Designing a nanobody against a Klebsiella LysR family regulator

The surface this nanobody covers is largely hydrophobic: leucine-rich helices flanked by the target's N-terminal segment and a short loop, with an arginine among the leucines. The target is a LysR family transcriptional regulator from Klebsiella pneumoniae, possibly just one domain of it. All structures and binding changes here are computed by a model, not measured.

Target sequence: MRPVLDFNALKIFIAVVERDSFVGASKALEMPTSNVSRCISQLEDKLNLQLIERSTRHMKLTQAGHLLYTRAKPLLGST

Starting nanobody: QVQLVESGGGSVQAGGSLRLSCAASGKIDETYMLGWFRQAPGKEREGVAALFELFGRAYYADSVKGRFTVSLDNAKNTVYLQMNSLKPEDTALYYCAALDFLDFLLGRLGPDAYWGQGTQVTVSA

Computed backbone of the complex, before any changes:
């Protein structure tokens, strides 16, 4: 099967989770905050799953978001 | 720990249908994807369809969308692949697999994947 995701999308997602903010990820990745947010939304659309709840005062992972983070983090650590 | 056994393969003429079955010998972690891969001679193994039961999502390769359906019978602990409108290019060895969610989405095999031995599907013109 051709990949549904690529590593760039995963890197962006992981940065958002680890910085606990879209702005923090934006700075770490050196890309506009709006592009970070759009990439996350596109990833959620491809999965047909919400990964991050944006309606709260602070960012919160969904169950799917936590699963993706747990599985993806080791891949970025290996190169 | 878990064994996967495929059945239902065979030979059929183009336009025909087959239903593959994959019986699991034990409970598979609900965070795993349950699905089907195939490998044609001279080609790399590719994912065909998978079910993410935990979130109720099914995923399909573009080449099989609208023709193949993956489903699960919880009572029988069995995953099915209904294949309709079969084409000669669907000819391949079909494998049932249970693998990590991310590995499936990236199109790769993880170290903890469970695999069946495969069942041959042959579609003649």
């Amino acid at each position: 099967m051709r990949p549904v995701l690529d590593f760039n999308a995963l890197k962006i997602f992981i940065a958002v989770v680890e910085r606990d903010s879209f702005v923090g990820a934006s700075k770490a990745l050196e890309m506009p905050t709006s592009n970070v947010s759009r990439c996350i939304s596109q990833l959620e659309d491809k999965l047909n799953l919400q990964l991050i709840e944006r309606s709260t005062r602070h960012m919160k992972l969904t169950q799917a978001g936590h699963l993706l983070y747990t599985r993806a983090k080791p891949l970025l650590g290996s190169t | 720990q878990v064994q996967l056994v495929e059945s239902g393969g065979g030979s059929v003429q183009a336009g025909g249908s087959l239903r593959l079955s994959c019986a699991a010998s034990g409970k598979i972690d609900e965070t795993y994807m349950l699905g089907w891969f195939r490998q044609a001679p001279g080609k790399e193994r590719e994912g065909v369809a998978a079910l993410f039961e935990l979130f109720g999502r099914a995923y399909y390769a573009d080449s099989v969308k609208g023709r193949f359906t993956v489903s699960l019978d919880n009572a029988k602990n069995t995953v099915y692949l209904q294949m309709n409108s079969l084409k000669p290019e669907d000819t391949a060895l079909y494998y049932c697999a249970a693998l990590d969610f991310l590995d499936f989405l990236l199109g790769r095999l993880g170290p903890d994947a469970y695999w069946g031995q495969g069942t041959q599907v042959t579609v003649s013109a």

Numbering runs sequentially along each chain, not by an antibody scheme. Edits always refer to the binder and are made to the template, the best design so far.

At the start, the binder's CDR1 touches target Leu67 and Arg71. CDR2 spans target Leu47 to Leu49 and the helix at Gln63, Ala64 and Leu67. CDR3 reaches from the target's N-terminus across to Arg71 and Leu75.

What happens with Tyr59Asn/Leu106Ile, in CDR2 and CDR3?

Result: Computed binding goes down, and the starting template stays. Binder Tyr59 hydrogen-bonds to the backbone of target Leu47, and binder Leu106 lies against target Leu5 and Leu10. The variant cannot be placed reliably, so we have no new contacts to compare, and either edit could be responsible.

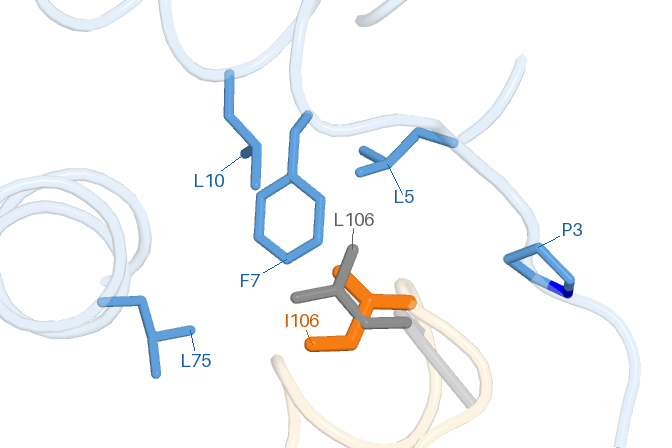
Leu106Ile near target Leu5, Phe7 and Leu10, with the old side chain gray, the new one orange and target residues blue. In every panel, a dashed line is a polar contact in that particular model; the text follows the consensus of the predictions, so the two can differ.

How does Asp103Tyr in CDR3 fare?

Result: It outperforms the template in silico and replaces it. The aspartate has no lasting target contact, and the tyrosine only grazes target Leu75. However, binder Leu106 and Arg108 both gain contact with target Phe7, so the benefit may come from the loop settling differently, or from removing a charge beside a nonpolar surface.

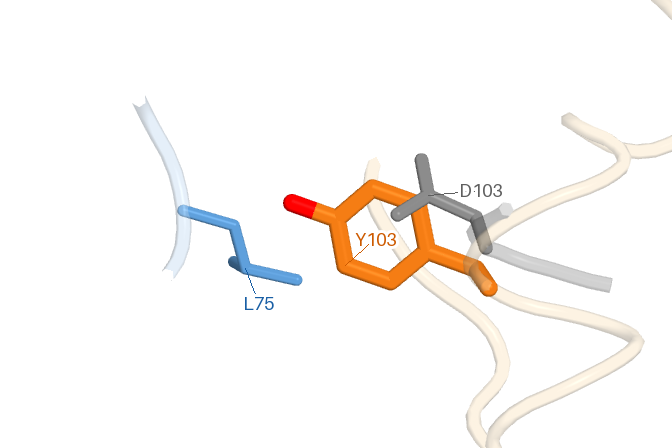
Asp103Tyr with target Leu75.

What does Leu106Lys do in CDR3?

Result: This design is far less likely to bind, by the model, and is dropped. The leucine nestles against target Leu5, Asp6, Phe7 and Leu10, while the lysine variant has no dependable pose. Burying a charge in this mostly oily patch is probably costly, even with Asp6 nearby.

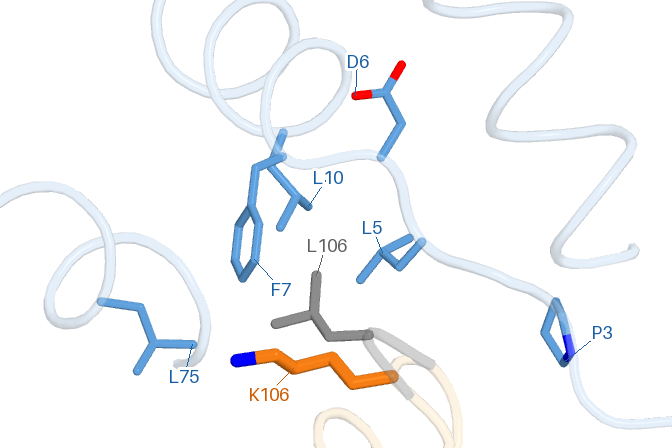
Leu106Lys near target Leu5, Asp6, Phe7 and Leu10.

How does Arg57Thr/Phe104Met, in CDR2 and CDR3, compare?

Result: Computed binding goes up sharply, making this the template. Binder Thr57 keeps the arginine's packing against target Asn48 and Leu49 but not its hydrogen bond to the Asn48 backbone. Binder Met104 gives up the phenylalanine's contact with target Met1. Elsewhere, binder Tyr59 gains target Val4, while binder Leu105 and Leu106 lose target Leu47 and Leu10, respectively. These contacts do not explain so large a gain, and neither edit can be credited alone.

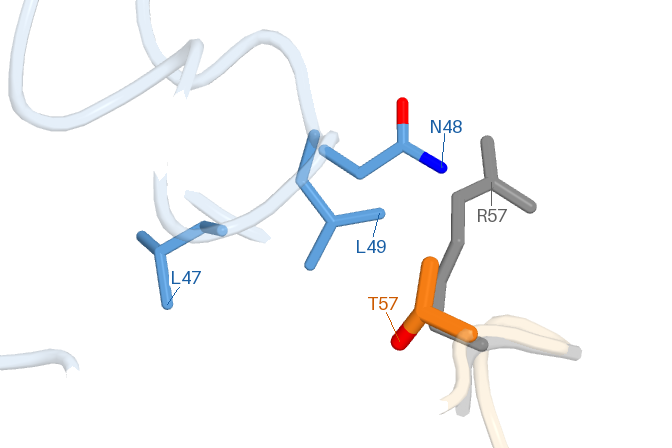
Arg57Thr beside target Leu47, Asn48 and Leu49.

What follows from Tyr59Ala/Arg108Asp, in CDR2 and CDR3?

Result: The pair is expected to reduce affinity greatly and is not kept. In the template, binder Tyr59 rests on target Val4 and Leu47 and bonds to the Leu47 backbone, while binder Arg108 leans on target Phe7. No credible pose emerges for the variant. Losing the ring, putting an acid near Phe7, or both could be the cause.

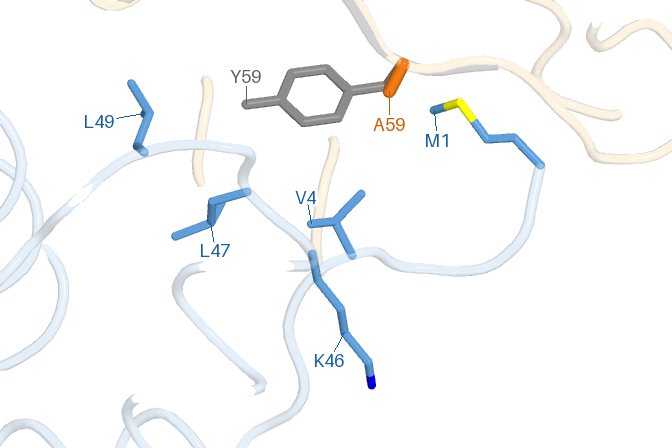
Tyr59Ala, laid onto the earlier design's pose, near target Val4, Lys46, Leu47 and Leu49.

What about Arg108Leu in CDR3?

Result: It is superior by the score and becomes the template. The leucine only brushes target Phe7, where the arginine packed, and binder Thr31 recovers its starting hydrogen bond to target Arg71. An uncharged side chain may suit this nonpolar edge better, though its own contact is too faint to explain the gain.

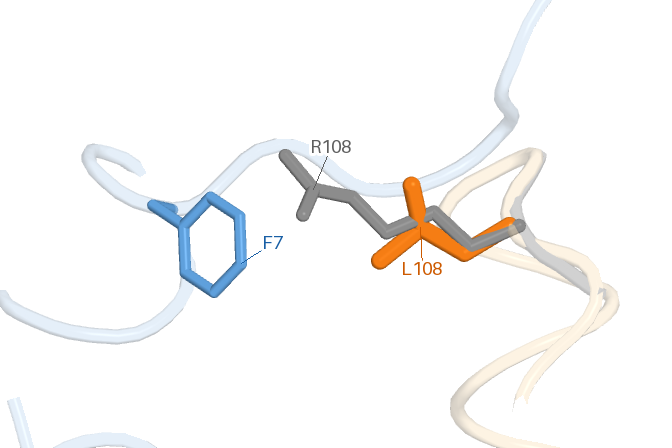
Arg108Leu with target Phe7.

How does CDR3 respond to Asp100Thr/Leu106Trp?

Result: Computed binding drops steeply, so the template stands. Binder Thr100 loses the aspartate's salt bridge to target Arg71. Binder Trp106 retains target Leu5, Phe7 and Leu10, adds Leu43, Leu47 and Leu68, and hydrogen-bonds to the Asp6 backbone. Binder Leu109 gains target Leu75, but CDR2 loses packing on target Val4, Leu47 and Asn48. The missing salt bridge and the bulky ring are both plausible causes.

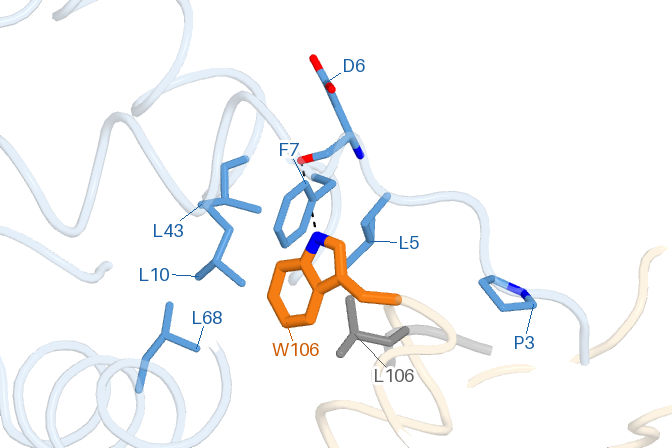
Leu106Trp among target Leu5, Asp6, Phe7, Leu10, Leu43 and Leu68.

What is the effect of Ala58Thr in CDR2?

Result: Computed binding is essentially unchanged, and alanine stays. Neither side chain makes a persistent target contact, which probably explains the indifference.

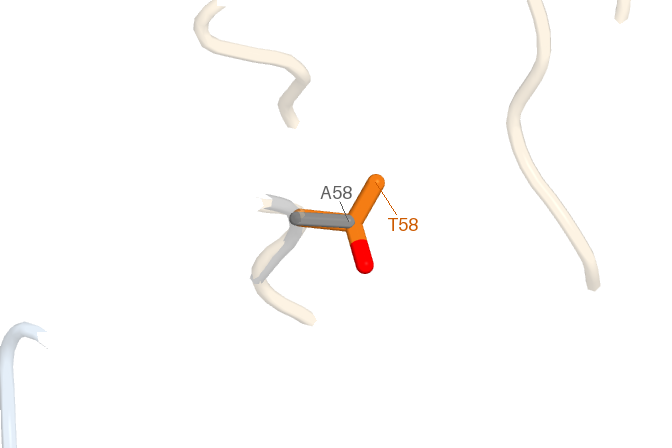
Ala58Thr, with no target residue close enough to draw.

And Leu34Met in CDR1?

Result: It performs about as well as the template in silico and is not adopted. Neither leucine nor methionine steadily touches the target. Binder Tyr103 gains packing on target Leu75, without evident benefit.

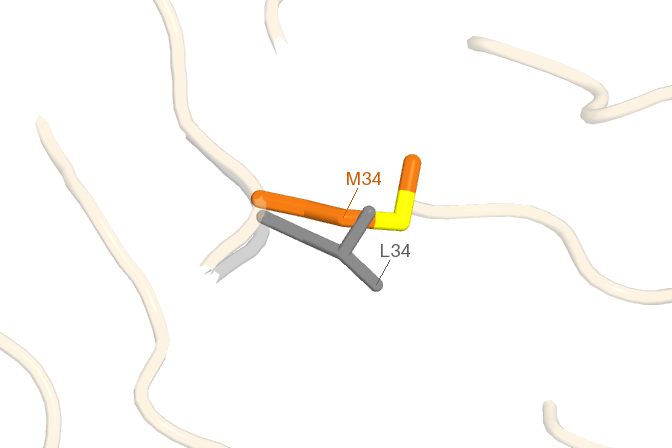
Leu34Met, with no target residue near enough to show.

Where does Leu102Phe in CDR3 lead?

Result: The design is far inferior by the score and is set aside. The leucine sits against target Arg71, Ala72 and Leu75, and the phenylalanine adds Leu5, Leu10 and Leu68. Yet binder Thr31 loses its bond to target Arg71, binder Tyr59 trades target Val4 for Met1, and binder Leu106 leaves target Asp6. The larger ring seems to gain its contacts by unsettling its neighbours.

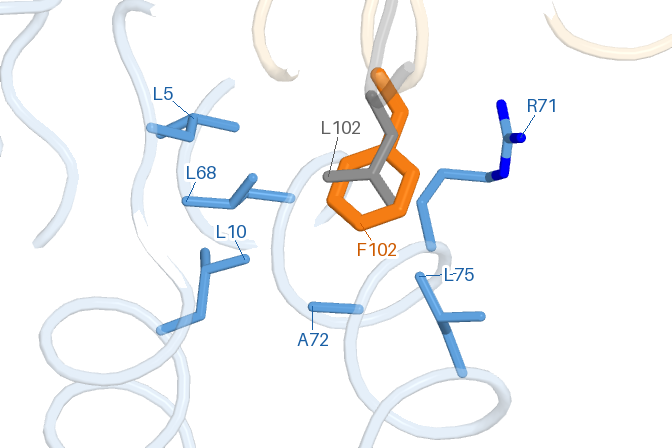
Leu102Phe among target Leu5, Leu10, Leu68, Arg71, Ala72 and Leu75.

What does the model make of Phe55Glu in CDR2?

Result: Binding becomes much less likely, by the model, and phenylalanine is retained. Its ring covers target Leu49, Gln63, Ala64 and Leu67, whereas the glutamate variant cannot be positioned with confidence. A carboxylate is presumably a poor cover for this largely nonpolar patch.

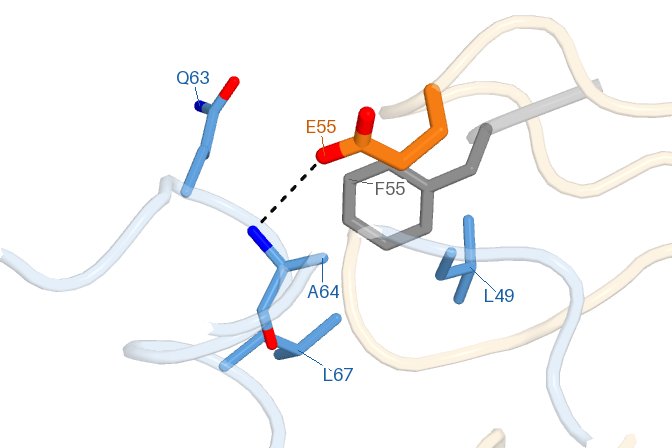
Phe55Glu near target Leu49, Gln63, Ala64 and Leu67.

How does Phe101Asp in CDR3 turn out?

Result: It badly underperforms in silico and is discarded. The phenylalanine lies across target Leu67, Leu68 and Arg71, and with aspartate the pose is uncertain. An acid could in principle pair with Arg71, but that apparently cannot make up for uncovering two leucines.

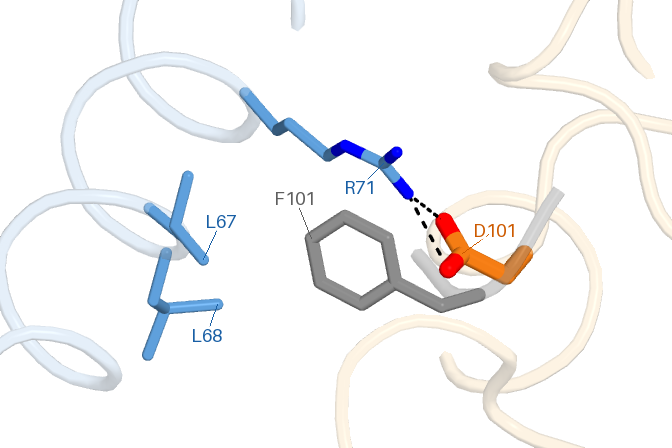
Phe101Asp near target Leu67, Leu68 and Arg71.

What comes of Tyr59Arg in CDR2?

Result: Computed binding falls a long way, and the template is unchanged. The arginine abandons the tyrosine's contacts with target Val4 and Leu47, instead touching Met1 and bonding to the Lys46 backbone. Binder Phe52 gains target Leu67, but binder Thr57 loses target Asn48 and Leu49, and binder Ala61 loses target Met1. This single edit suggests that tyrosine helps seat CDR2, consistent with both earlier pairs that replaced it.

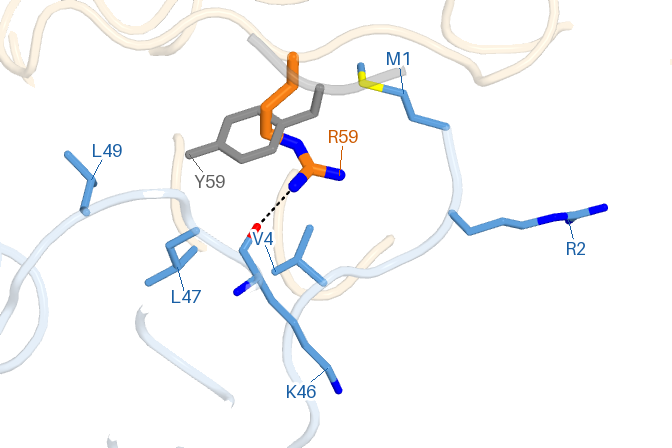
Tyr59Arg near target Met1, Val4, Lys46 and Leu47.

How does Leu102Asp in CDR3 compare?

Result: A large loss of affinity is expected, so leucine stays. No trustworthy pose replaces its packing on target Arg71, Ala72 and Leu75. Taken with the phenylalanine design, this suggests that the site needs both nonpolar character and moderate size.

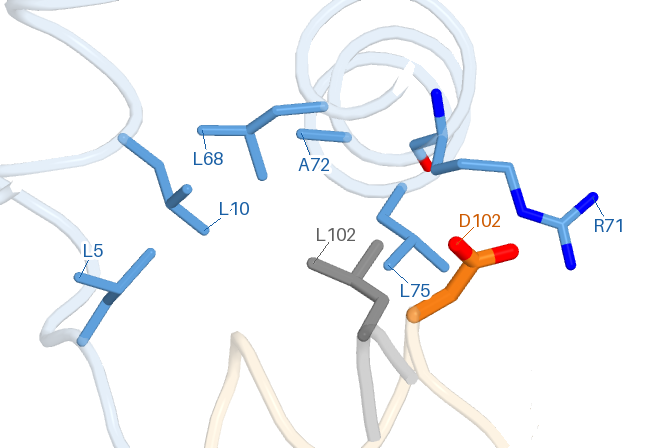
Leu102Asp near target Leu68, Arg71, Ala72 and Leu75.

What happens with Leu105Phe in CDR3?

Result: It is much inferior by the score and is not carried forward. Phenylalanine keeps the leucine's backbone hydrogen bonds to target Val4 and Leu5 and its packing on Val4, Leu5 and Leu47, and adds Leu49. Other binder residues gain contacts with target Met1 and Leu49, but binder Thr57 loses target Asn48 and Leu49, and binder Thr31 loses its bond to target Arg71. The ring may nudge the binder out of position.

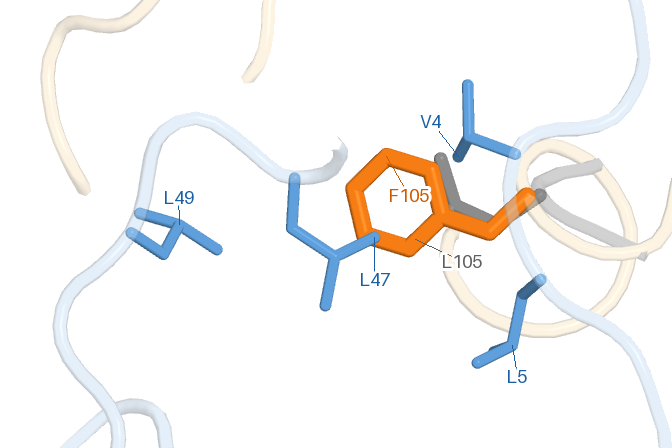
Leu105Phe beside target Val4, Leu5, Leu47 and Leu49.

What does Asp100Glu do in CDR3?

Result: Computed binding holds about level, and aspartate remains. Glutamate preserves the salt bridge to target Arg71, and binder Tyr103 gains packing on target Leu75. The extra length seems tolerable when the charge is kept.

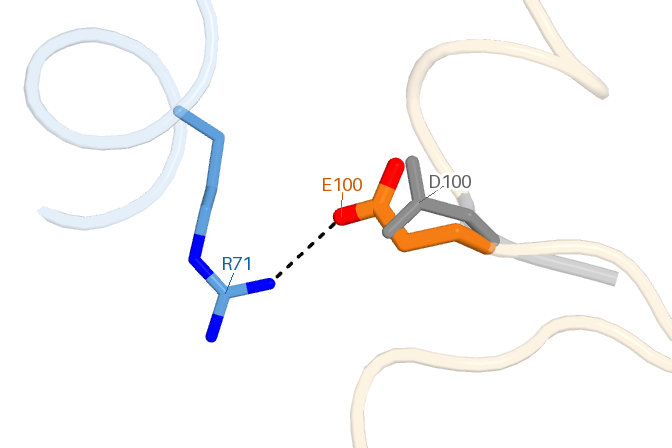
Asp100Glu with target Arg71.

How does Leu105Tyr in CDR3 fare?

Result: It underperforms by a wide margin in silico and is rejected. Tyrosine retains the leucine's backbone bonds and packing partners. Binder Ala50 and Met104 gain target Met1, but binder Tyr59 loses target Val4, and the bond from binder Thr31 to target Arg71 disappears again. As with phenylalanine, an aromatic ring seems too bulky here.

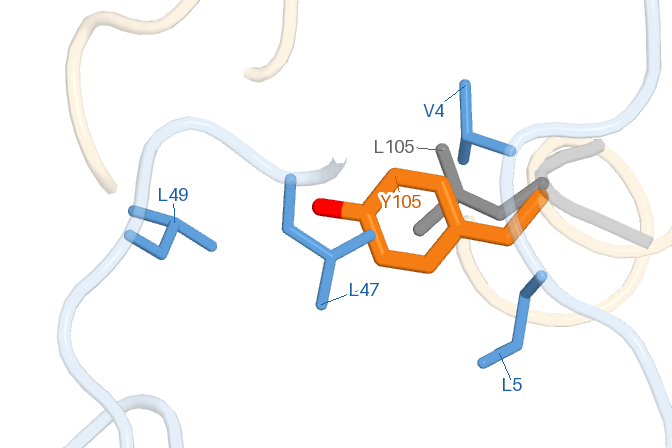
Leu105Tyr beside target Val4, Leu5, Leu47 and Leu49.

The best design overall carries Arg57Thr/Asp103Tyr/Phe104Met/Arg108Leu. Its interface is confidently predicted, and its computed binding is far above that of the starting nanobody.

Final nanobody: QVQLVESGGGSVQAGGSLRLSCAASGKIDETYMLGWFRQAPGKEREGVAALFELFGTAYYADSVKGRFTVSLDNAKNTVYLQMNSLKPEDTALYYCAALDFLYMLLGLLGPDAYWGQGTQVTVSA

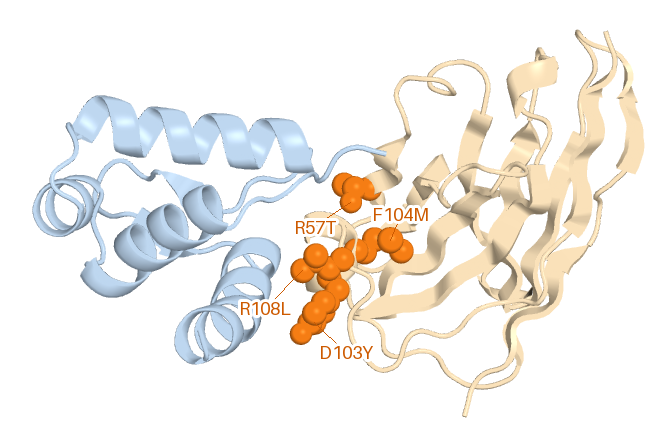
The final complex, with the target pale blue, the binder pale orange and the side chains that differ from the start as orange spheres.

For this target, the predictions favor well-fitted hydrophobic side chains with a few polar anchors. They favor binder Phe55 and Phe101 over the patches around target Leu67, and binder Tyr59 against target Val4 and Leu47. Leucine is preferred at binder 102, facing target Ala72 and Leu75; at 105, whose backbone pairs with target Val4 and Leu5; and at 106, against target Leu5, Phe7 and Leu10. Either acid at binder 100 can pair with target Arg71, which also hydrogen-bonds to binder Thr31.

At the margins, the model prefers uncharged Tyr103 and Leu108 in the binder, along with Thr57 and Met104 as a pair. It disfavors the charges tried at binder 55, 59, 101, 102 and 106, and aromatic rings at 102 and 105, where extra bulk comes with lost contacts elsewhere.